# Mutating an antibody against a LuxR-type domain

The target is a Streptosporangiales protein containing a LuxR-type helix-turn-helix domain, a fold known for binding DNA.

Target sequence: MRVDDPTRMGLSKREAEVMELIATGHSNGEIAQRLFLSEKTVKNHVNRIYAKLGVESRDTAIGRWLGTTRSDDA

Starting antibody Fv: VH: DVQLQESGPGLVKPSQSLSLTCSVTGYSVTGEGALSWIRQFPGNKLEWMGYIVDDGKTYFNPSLKSRFSITRDTSKNQFFLKLNSVTTEDTATYYCTRWGDSEEDGAFWGQGTSVTVSS VL: DIQLTQTTSSLSASLGDRVTISCRASQDISKFLNWYQQKPDGTVKLLIYYASYLQSGVPSRFTASGSGRDYSLAISNLEQEDIATYFCQQYYSRPITFGGGTKLEIK

Predicted structure:
Amino acid sequence: MRVDDPTRMGLSKREAEVMELIATGHSNGEIAQRLFLSEKTVKNHVNRIYAKLGVESRDTAIGRWLGTTRSDDA
Amino acid sequence: DVQLQESGPGLVKPSQSLSLTCSVTGYSVTGEGALSWIRQFPGNKLEWMGYIVDDGKTYFNPSLKSRFSITRDTSKNQFFLKLNSVTTEDTATYYCTRWGDSEEDGAFWGQGTSVTVSS
Amino acid sequence: DIQLTQTTSSLSASLGDRVTISCRASQDISKFLNWYQQKPDGTVKLLIYYASYLQSGVPSRFTASGSGRDYSLAISNLEQEDIATYFCQQYYSRPITFGGGTKLEIK
């Protein structure tokens, strides 16, 4: 999994880091521990990410995020 | 702009407690992210001592065991280090830092304060 | 505890050079690695977070890469202000740990 530009979908640098952790299978509690945040703060970031990606679920968010990696020319 | 400044005694005797203050401007000590203490020993080795997150939970380096604590004072916008039972091995430059905010420029460090533990 | 090894403790280079600083972790840290610059006066600044992302306000001549256990920081077009000690730091697991530092000098 690769991200070419952490702000590509309007995510902040921190939100991109959170989204990378989501995409690699981390729980909100694990994300909180790794990023030095409370779990409440992580949930706020996740909600903001979902709004920016235009999605309502973790699985859809992961799919949208992974689809932003290097494009094959269509 | 976020700024952090350490203050406290530069000399502490062995077996006493070390207390340091971090004064913070441009960021609330109960705000998003973590407030941390890091020390740098002679010879440049850096050691993370611990942090406190916005909900008040603390996490400490096991190397410090039960000697170390972090507290906050929201009215003065300060957070504190207390290290009990110091030895000469606690001689270091102590930095306070702020980590983990997606809306800011990442980590900020104070200028550091030198502490010598000597009889 | 995860150990970070910066094998080169000191390096000299000329203005305008490109240098590369390495950091090796004792286990896979999945890109949870920052790079810091410590100036001679002791001030510390974050350069790179999550292995490769440039912190706001840091010149683009700083770049970084890595995965697994092996990470590097590159500085292109060296300037006088780049005289500093550079540390890697992992946040994959607690305790948070730092590399031993690489001191960069201009010859």
């Amino acid at each position: 999994m690769r991200v070419d530009d952490p702000t590509r979908m309007g995510l902040s640098k921190r939100e991109a880091e959170v989204m990378e952790l989501i995409a690699t299978g981390h729980s909100n509690g694990e994300i909180a521990q790794r990023l030095f945040l409370s779990e409440k703060t992580v949930k706020n970031h996740v909600n903001r990410i979902y709004a920016k990606l235009g999605v309502e679920s973790r699985d859809t968010a992961i799919g949208r995020w992974l689809g932003t990696t290097r494009s094959d020319d269509a | 702009d976020v700024q952090l400044q350490e203050s406290g005694p530069g000399l502490v005797k062995p077996s006493q407690s070390l207390s340091l203050t971090c004064s913070v401007t441009g960021y609330s000590v109960t705000g998003e992210g973590a407030l941390s203490w890091i020390r740098q020993f002679p010879g440049n080795k850096l050691e993370w001592m611990g942090y406190i997150v916005d909900d008040g939970k603390t996490y400490f380096n096991p190397s410090l065991k039960s000697r170390f604590s972090i507290t906050r004072d929201t009215s003065k916008n300060q957070f504190f280090l207390k290290l009990n039972s110091v030895t000469t091995e606690d001689t270091a430059t102590y930095y306070c830092t702020r980590w983990g905010d997606s809306e800011e420029d990442g980590a900020f460090w104070g200028q550091g304060t030198s502490v010598t533990v000597s009889s | 505890d995860i150990q970070l090894t910066q094998t080169t403790s000191s390096l000299s280079a000329s203005l305008g050079d490109r240098v590369t600083i390495s950091c090796r972790a004792s286990q896979d840290i999945s890109k949870f690695l920052n790079w810091y610059q410590q100036k001679p006066d002791g001030t510390v600044k974050l350069l790179i977070y999550y292995a490769s992302y440039l912190q706001s306000g840091v010149p683009s001549r700083f770049t970084a890469s890595g995965s697994g256990r092996d990470y590097s920081l590159a500085i292109s077009n060296l300037e006088q202000e780049d005289i500093a000690t550079y540390f890697c730091q992992q946040y994959y697991s607690r305790p948070i740990t730092f590399g031993g530092g690489t001191k960069l000098e201009i010859k």

The site combines helical residues, including Lys13, Arg14, Glu17, Arg34, Leu35, Thr41 and His45, with loop residues such as Phe36, Leu37 and Ser38. Antibody residues are marked heavy or light and numbered sequentially along each chain. All structures and outcomes here are computed predictions, and real binding may differ. Each design is compared with the working design, the best so far.

## Heavy Val53Phe

What does a larger hydrophobic residue do in CDR-H2?

Result: The design ranks far lower. Heavy Val53 only grazes target Phe36, Leu37 and Ser38, and with phenylalanine the model cannot place the antibody confidently. There is probably too little room for a ring.

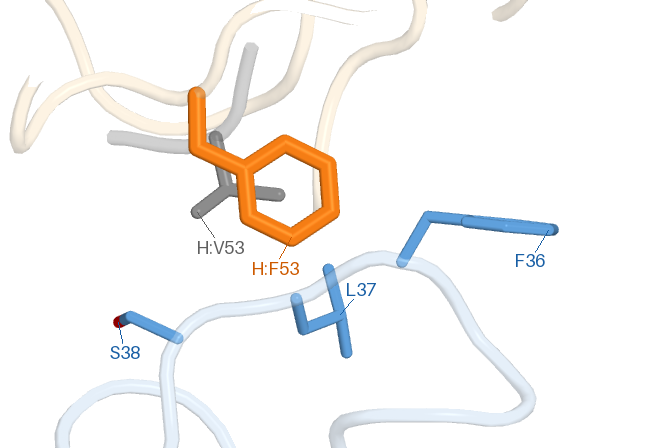
Heavy Val53Phe beside target Phe36, Leu37 and Ser38, with the old side chain gray, the new one orange and target residues blue. Dashes in these pictures mark polar contacts in a single prediction; the text follows the consensus of the predictions, so the two can differ.

## Heavy Glu103Phe / light Ile96Thr

How does an aromatic in CDR-H3 fare alongside a polar residue in CDR-L3?

Result: The rank is essentially unchanged, so neither mutation is kept. Heavy Phe103 rests against target Glu17, where glutamate had no consistent contact. Light Thr96 meets target Phe36 as isoleucine did.

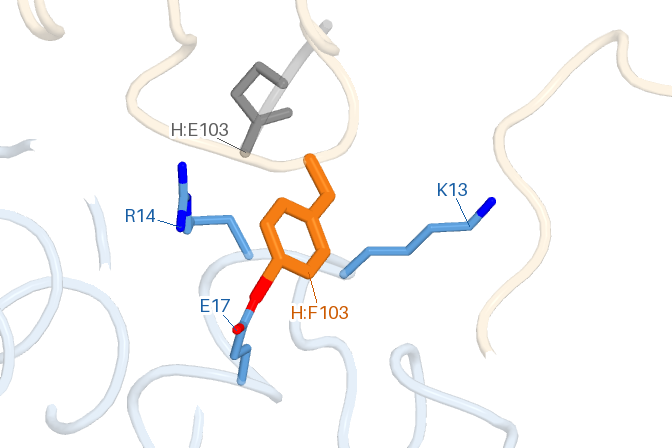
Heavy Glu103Phe near target Lys13, Arg14 and Glu17, with the old binder overlaid on the new pose.

## Heavy Trp99Leu

What follows when this CDR-H3 tryptophan becomes leucine?

Result: It ranks higher and becomes the working design. Leucine still lies against target Phe36, but the pose shifts. Heavy Glu32 gains a salt bridge to target Arg14 and contact with Leu37, while heavy Gly33 forms a backbone-to-backbone hydrogen bond with target Phe36. The smaller side chain may let CDR-H1 settle closer.

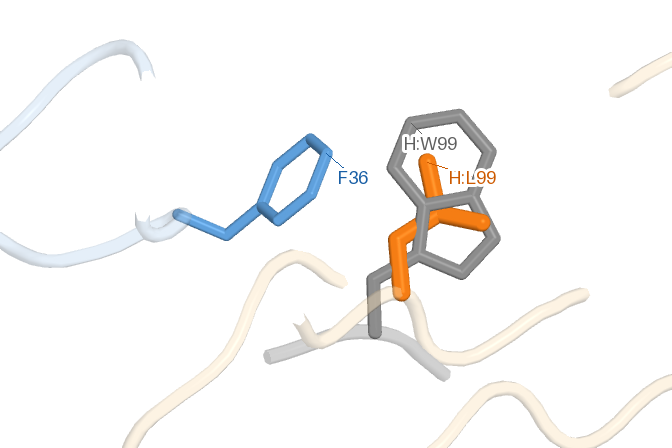
Heavy Trp99Leu at target Phe36, with the old binder overlaid on the new pose.

## Heavy Glu32Ile/Asp55Ser

What happens when CDR-H1 and CDR-H2 each give up an acid?

Result: This pair ranks far lower, with no reliable pose. Isoleucine cannot reproduce heavy Glu32's salt bridge to target Arg14 or its hydrogen bond to His45. That is a plausible cause, though heavy Asp55, which lay against target Ser38, changes too.

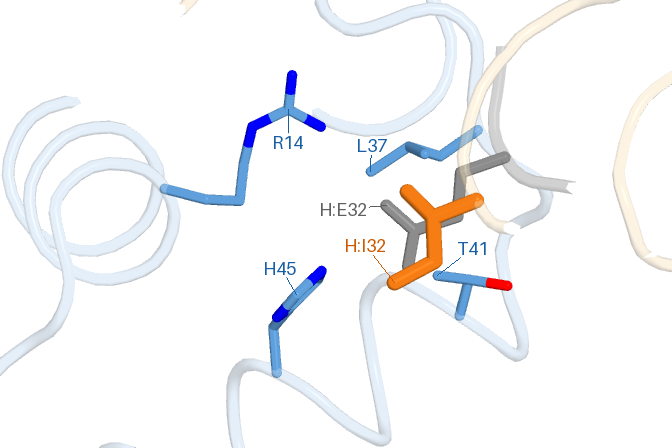
Heavy Glu32Ile with target Arg14, Leu37, Thr41 and His45.

## Light Tyr50Phe/Arg94Glu

How do a lost hydroxyl in CDR-L2 and a reversed charge in CDR-L3 play out?

Result: The variant ranks far lower, and its placement is uncertain. Light Tyr50 had no stable contact, whereas light Arg94 lay against target Gln33 and hydrogen-bonded to it. The reversal is the likelier cause, but is not tested alone.

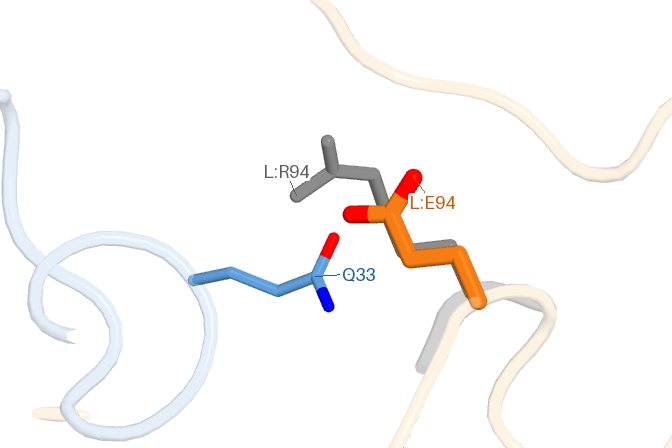
Light Arg94Glu near target Gln33, with the variant overlaid on the earlier pose.

## Heavy Leu99Lys/Glu103Tyr

What do lysine and tyrosine bring to CDR-H3?

Result: They rank far lower together, leaving no dependable pose. Heavy Glu103 only brushed target Lys13, but heavy Leu99 sat against target Phe36. Burying a charge beside that ring could be costly.

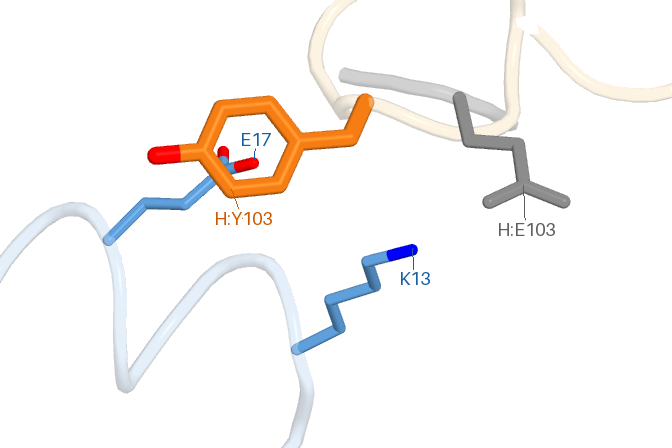
Heavy Glu103Tyr near target Lys13 and Glu17, with the variant overlaid on the earlier pose.

## Heavy Asp101Pro/Glu104Ile

What if two CDR-H3 acids become nonpolar?

Result: The design ranks higher, and both mutations carry forward. Heavy Asp101 sat near the like-charged target Glu17; proline instead contacts target Arg14, Leu35 and Leu37. Heavy Ile104 just grazes target Arg14, where glutamate made no lasting contact. Less repulsion and better packing probably help, though the credit cannot be divided.

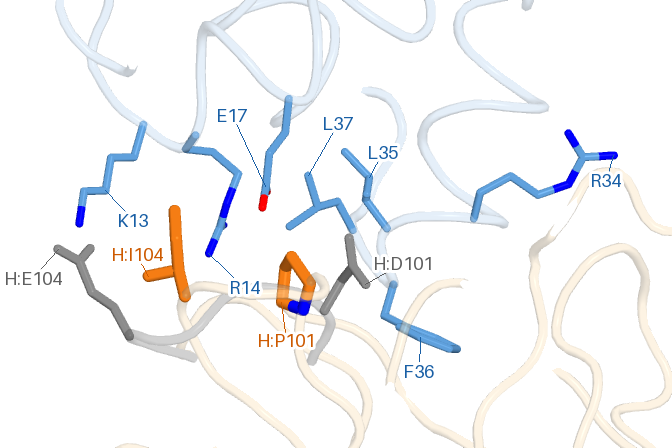
Heavy Asp101Pro/Glu104Ile among target Arg14, Glu17, Leu35 and Leu37.

## Heavy Leu99Phe / light Arg94Tyr

How does an aromatic in each CDR3 affect the design?

Result: The rank is far lower, and no confident pose emerges. Heavy Leu99's fit against target Phe36 and light Arg94's hydrogen bond to target Gln33 are both at stake. Either change could be responsible.

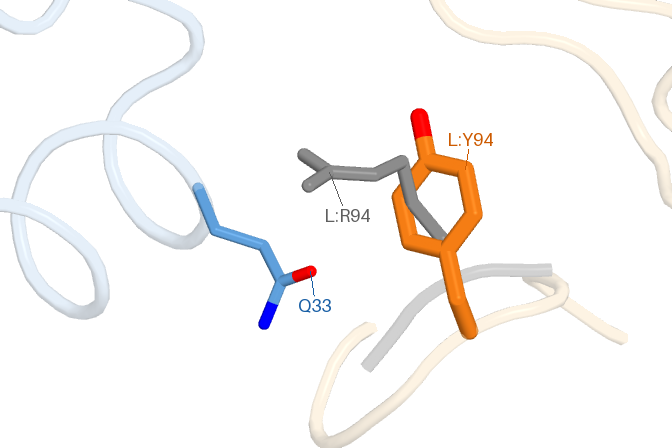
Light Arg94Tyr near target Gln33, with the variant overlaid on the earlier pose.

## Heavy Gly33Arg/Glu103Trp

What comes of large side chains in CDR-H1 and CDR-H3?

Result: This combination ranks higher and is adopted. Heavy Arg33, despite lying near the positive target Arg14, forms a salt bridge with Glu17 and a hydrogen bond to the Leu35 backbone. Heavy Ala34 takes over glycine's backbone bond to target Phe36. Heavy Trp103 replaces an acid near target Glu17 and spreads across Met1, Val3, Pro6 and Lys13.

Some contacts with target Leu37 and Ser38 disappear. Better charge pairing around Glu17 may outweigh them, but neither mutation is isolated.

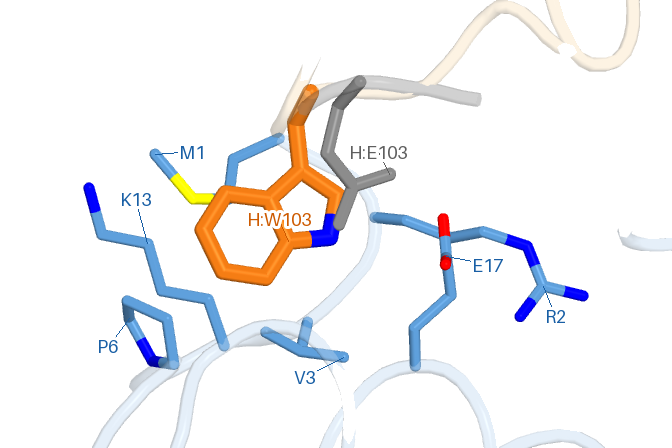
Heavy Glu103Trp beside target Met1, Val3, Pro6, Lys13 and Glu17.

## Heavy Ser102Gly / light Tyr91Phe

What is the effect of removing a hydroxyl from each CDR3?

Result: The pair ranks higher and joins the working design. Heavy Gly102 gives up serine's hydrogen bond to target Glu17, while light Phe91 keeps tyrosine's contacts with target Arg34 and Phe36. Heavy Pro101 now nestles against target Leu35 and Phe36, and heavy Trp103 trades target Pro6 and Lys13 for Leu21. Glycine may allow this repacking, though phenylalanine could also contribute.

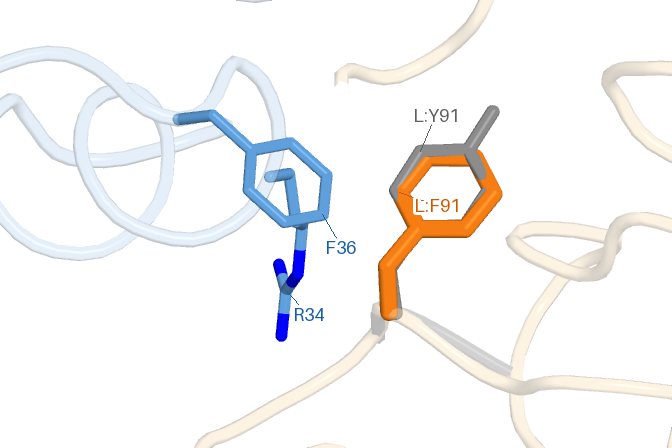
Light Tyr91Phe against target Arg34 and Phe36.

## Light Tyr53Glu/Arg94Lys

How does an acid in CDR-L2 combine with a different base in CDR-L3?

Result: The design ranks far lower. Light Glu53 loses tyrosine's faint contact with target Met1. Light Lys94 still touches and hydrogen-bonds to target Gln33, although arginine's bond involved the backbone. These small differences do not explain the drop.

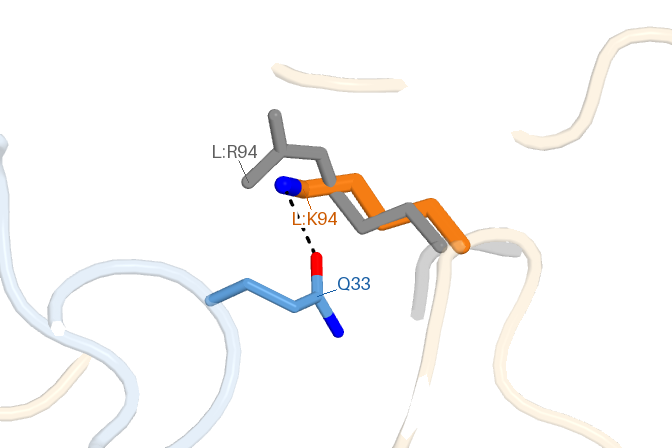
Light Arg94Lys beside target Gln33.

## Heavy Trp103Gly/Ile104Leu

What happens when CDR-H3 loses a ring and its neighbor changes shape?

Result: The rank holds about level, and the working design stays. Glycine loses heavy Trp103's contacts with target Met1, Val3, Glu17, Leu21 and Leu35. Heavy Leu104 keeps target Lys13 but loses isoleucine's reach to Val3, Arg14 and Glu17. This broad packing apparently adds little to predicted binding.

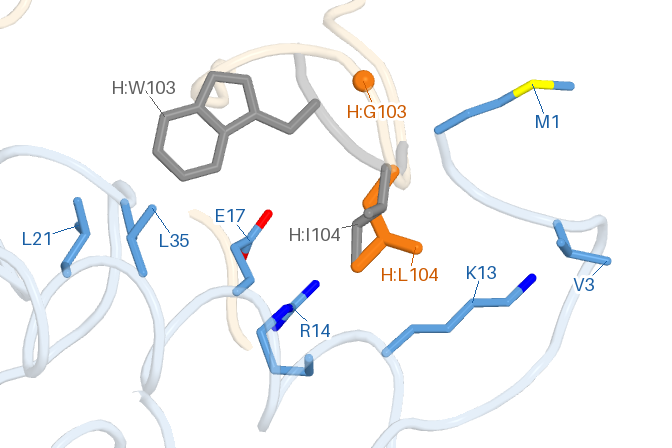
Heavy Trp103Gly/Ile104Leu near target Met1, Val3, Lys13, Arg14, Glu17, Leu21 and Leu35.

## Heavy Pro101Arg / light Tyr50Arg

What do arginines in CDR-H3 and CDR-L2 do?

Result: Together they rank far lower. Heavy Arg101 gains a salt bridge to target Glu17 and keeps Leu35, but loses proline's contact with Phe36. Light Arg50 loses tyrosine's contact with target Met1. Other contacts shift toward target Leu37 and Ser38. Lost packing or crowded positive charge may outweigh the new bridge.

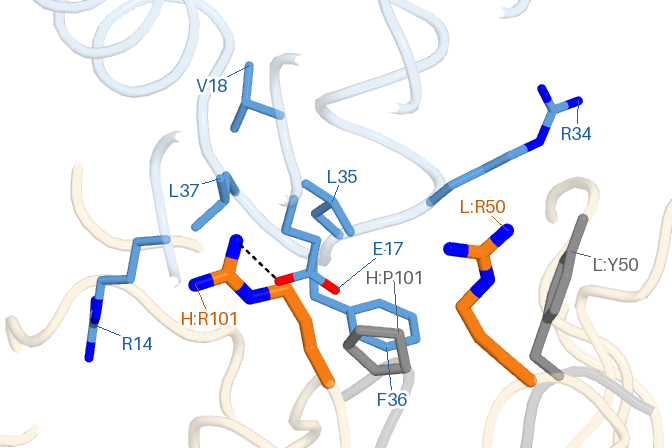
Heavy Pro101Arg / light Tyr50Arg with target Arg14, Glu17, Leu35 and Phe36.

## Heavy Ala34Val/Leu99Gly

What if CDR-H1 gains bulk while CDR-H3 sheds it?

Result: This variant ranks far lower and cannot be placed with confidence. Both original residues touched target Phe36. Valine may crowd the backbone hydrogen bond at heavy position 34, and glycine may leave a cavity at heavy position 99.

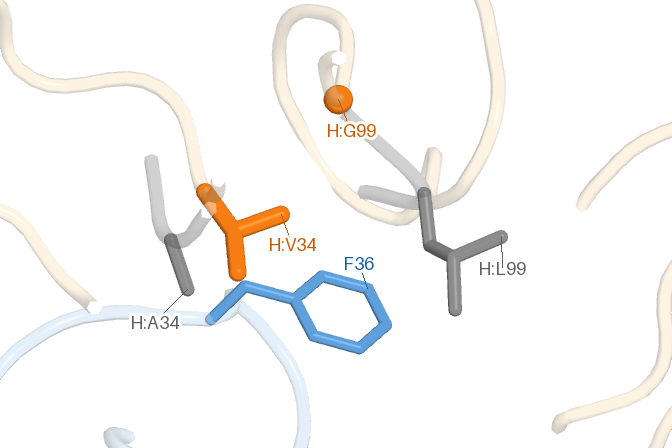
Heavy Ala34Val/Leu99Gly around target Phe36.

## Heavy Glu32Asp

What does shortening this CDR-H1 acid by one carbon do?

Result: It ranks far lower. Aspartate keeps the salt bridge to target Arg14 and touches Leu37, but loses glutamate's contact with Thr41 and hydrogen bond to His45. Reach evidently matters even when charge is preserved.

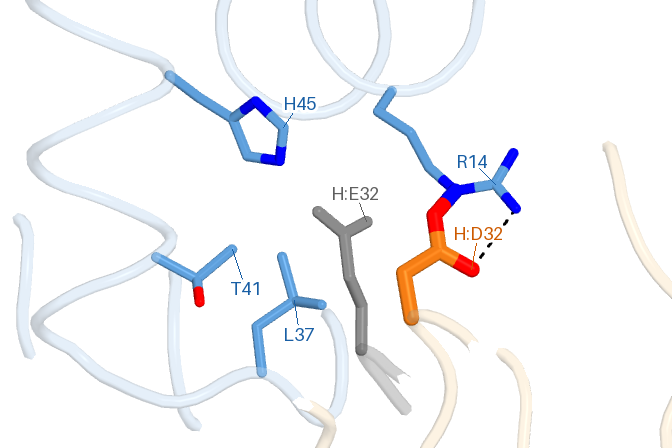
Heavy Glu32Asp with target Arg14, Leu37, Thr41 and His45.

## What the target wants

The best design carries heavy Gly33Arg/Trp99Leu/Asp101Pro/Ser102Gly/Glu103Trp/Glu104Ile and light Tyr91Phe. It ranks far higher than the start, with a confidently predicted interface.

Final sequences: VH: DVQLQESGPGLVKPSQSLSLTCSVTGYSVTGERALSWIRQFPGNKLEWMGYIVDDGKTYFNPSLKSRFSITRDTSKNQFFLKLNSVTTEDTATYYCTRLGPGWIDGAFWGQGTSVTVSS VL: DIQLTQTTSSLSASLGDRVTISCRASQDISKFLNWYQQKPDGTVKLLIYYASYLQSGVPSRFTASGSGRDYSLAISNLEQEDIATYFCQQFYSRPITFGGGTKLEIK

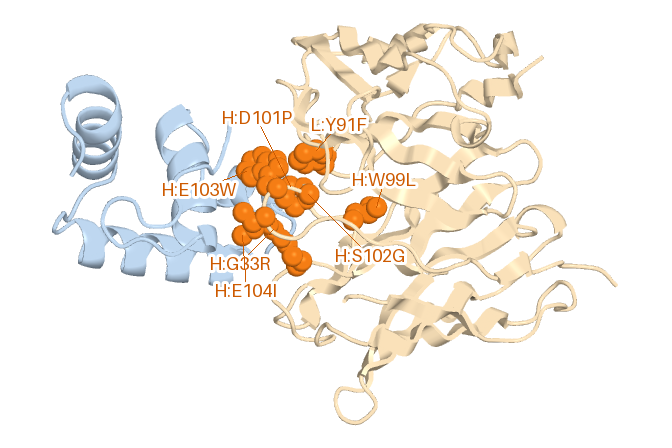
The final complex, with the target pale blue, the binder pale orange and mutated side chains as orange spheres.

The predictions favor a close nonpolar fit around target Phe36, supplied by heavy Ala34, Tyr51, Leu99 and Pro101 and light Phe91 and Ile96. Leucine outranks tryptophan at heavy position 99, while lysine, phenylalanine and glycine there appear only in lower-ranking pairs.

Around this core, the modelled interface uses well-placed polar groups. Heavy position 32 needs glutamate's length to span target Arg14 and His45. Heavy Arg33 pairs with target Glu17, heavy Asp54 bonds to target Ser38 and Thr41, and light Arg94 bonds to target Gln33. Every replacement of light Arg94 ranks far lower, though always with a second mutation.

The predictions argue against a bulky ring at heavy position 53 and, less directly, against CDR-H3 acids near target Glu17. Heavy positions 103 and 104 appear more forgiving, despite their broad contacts.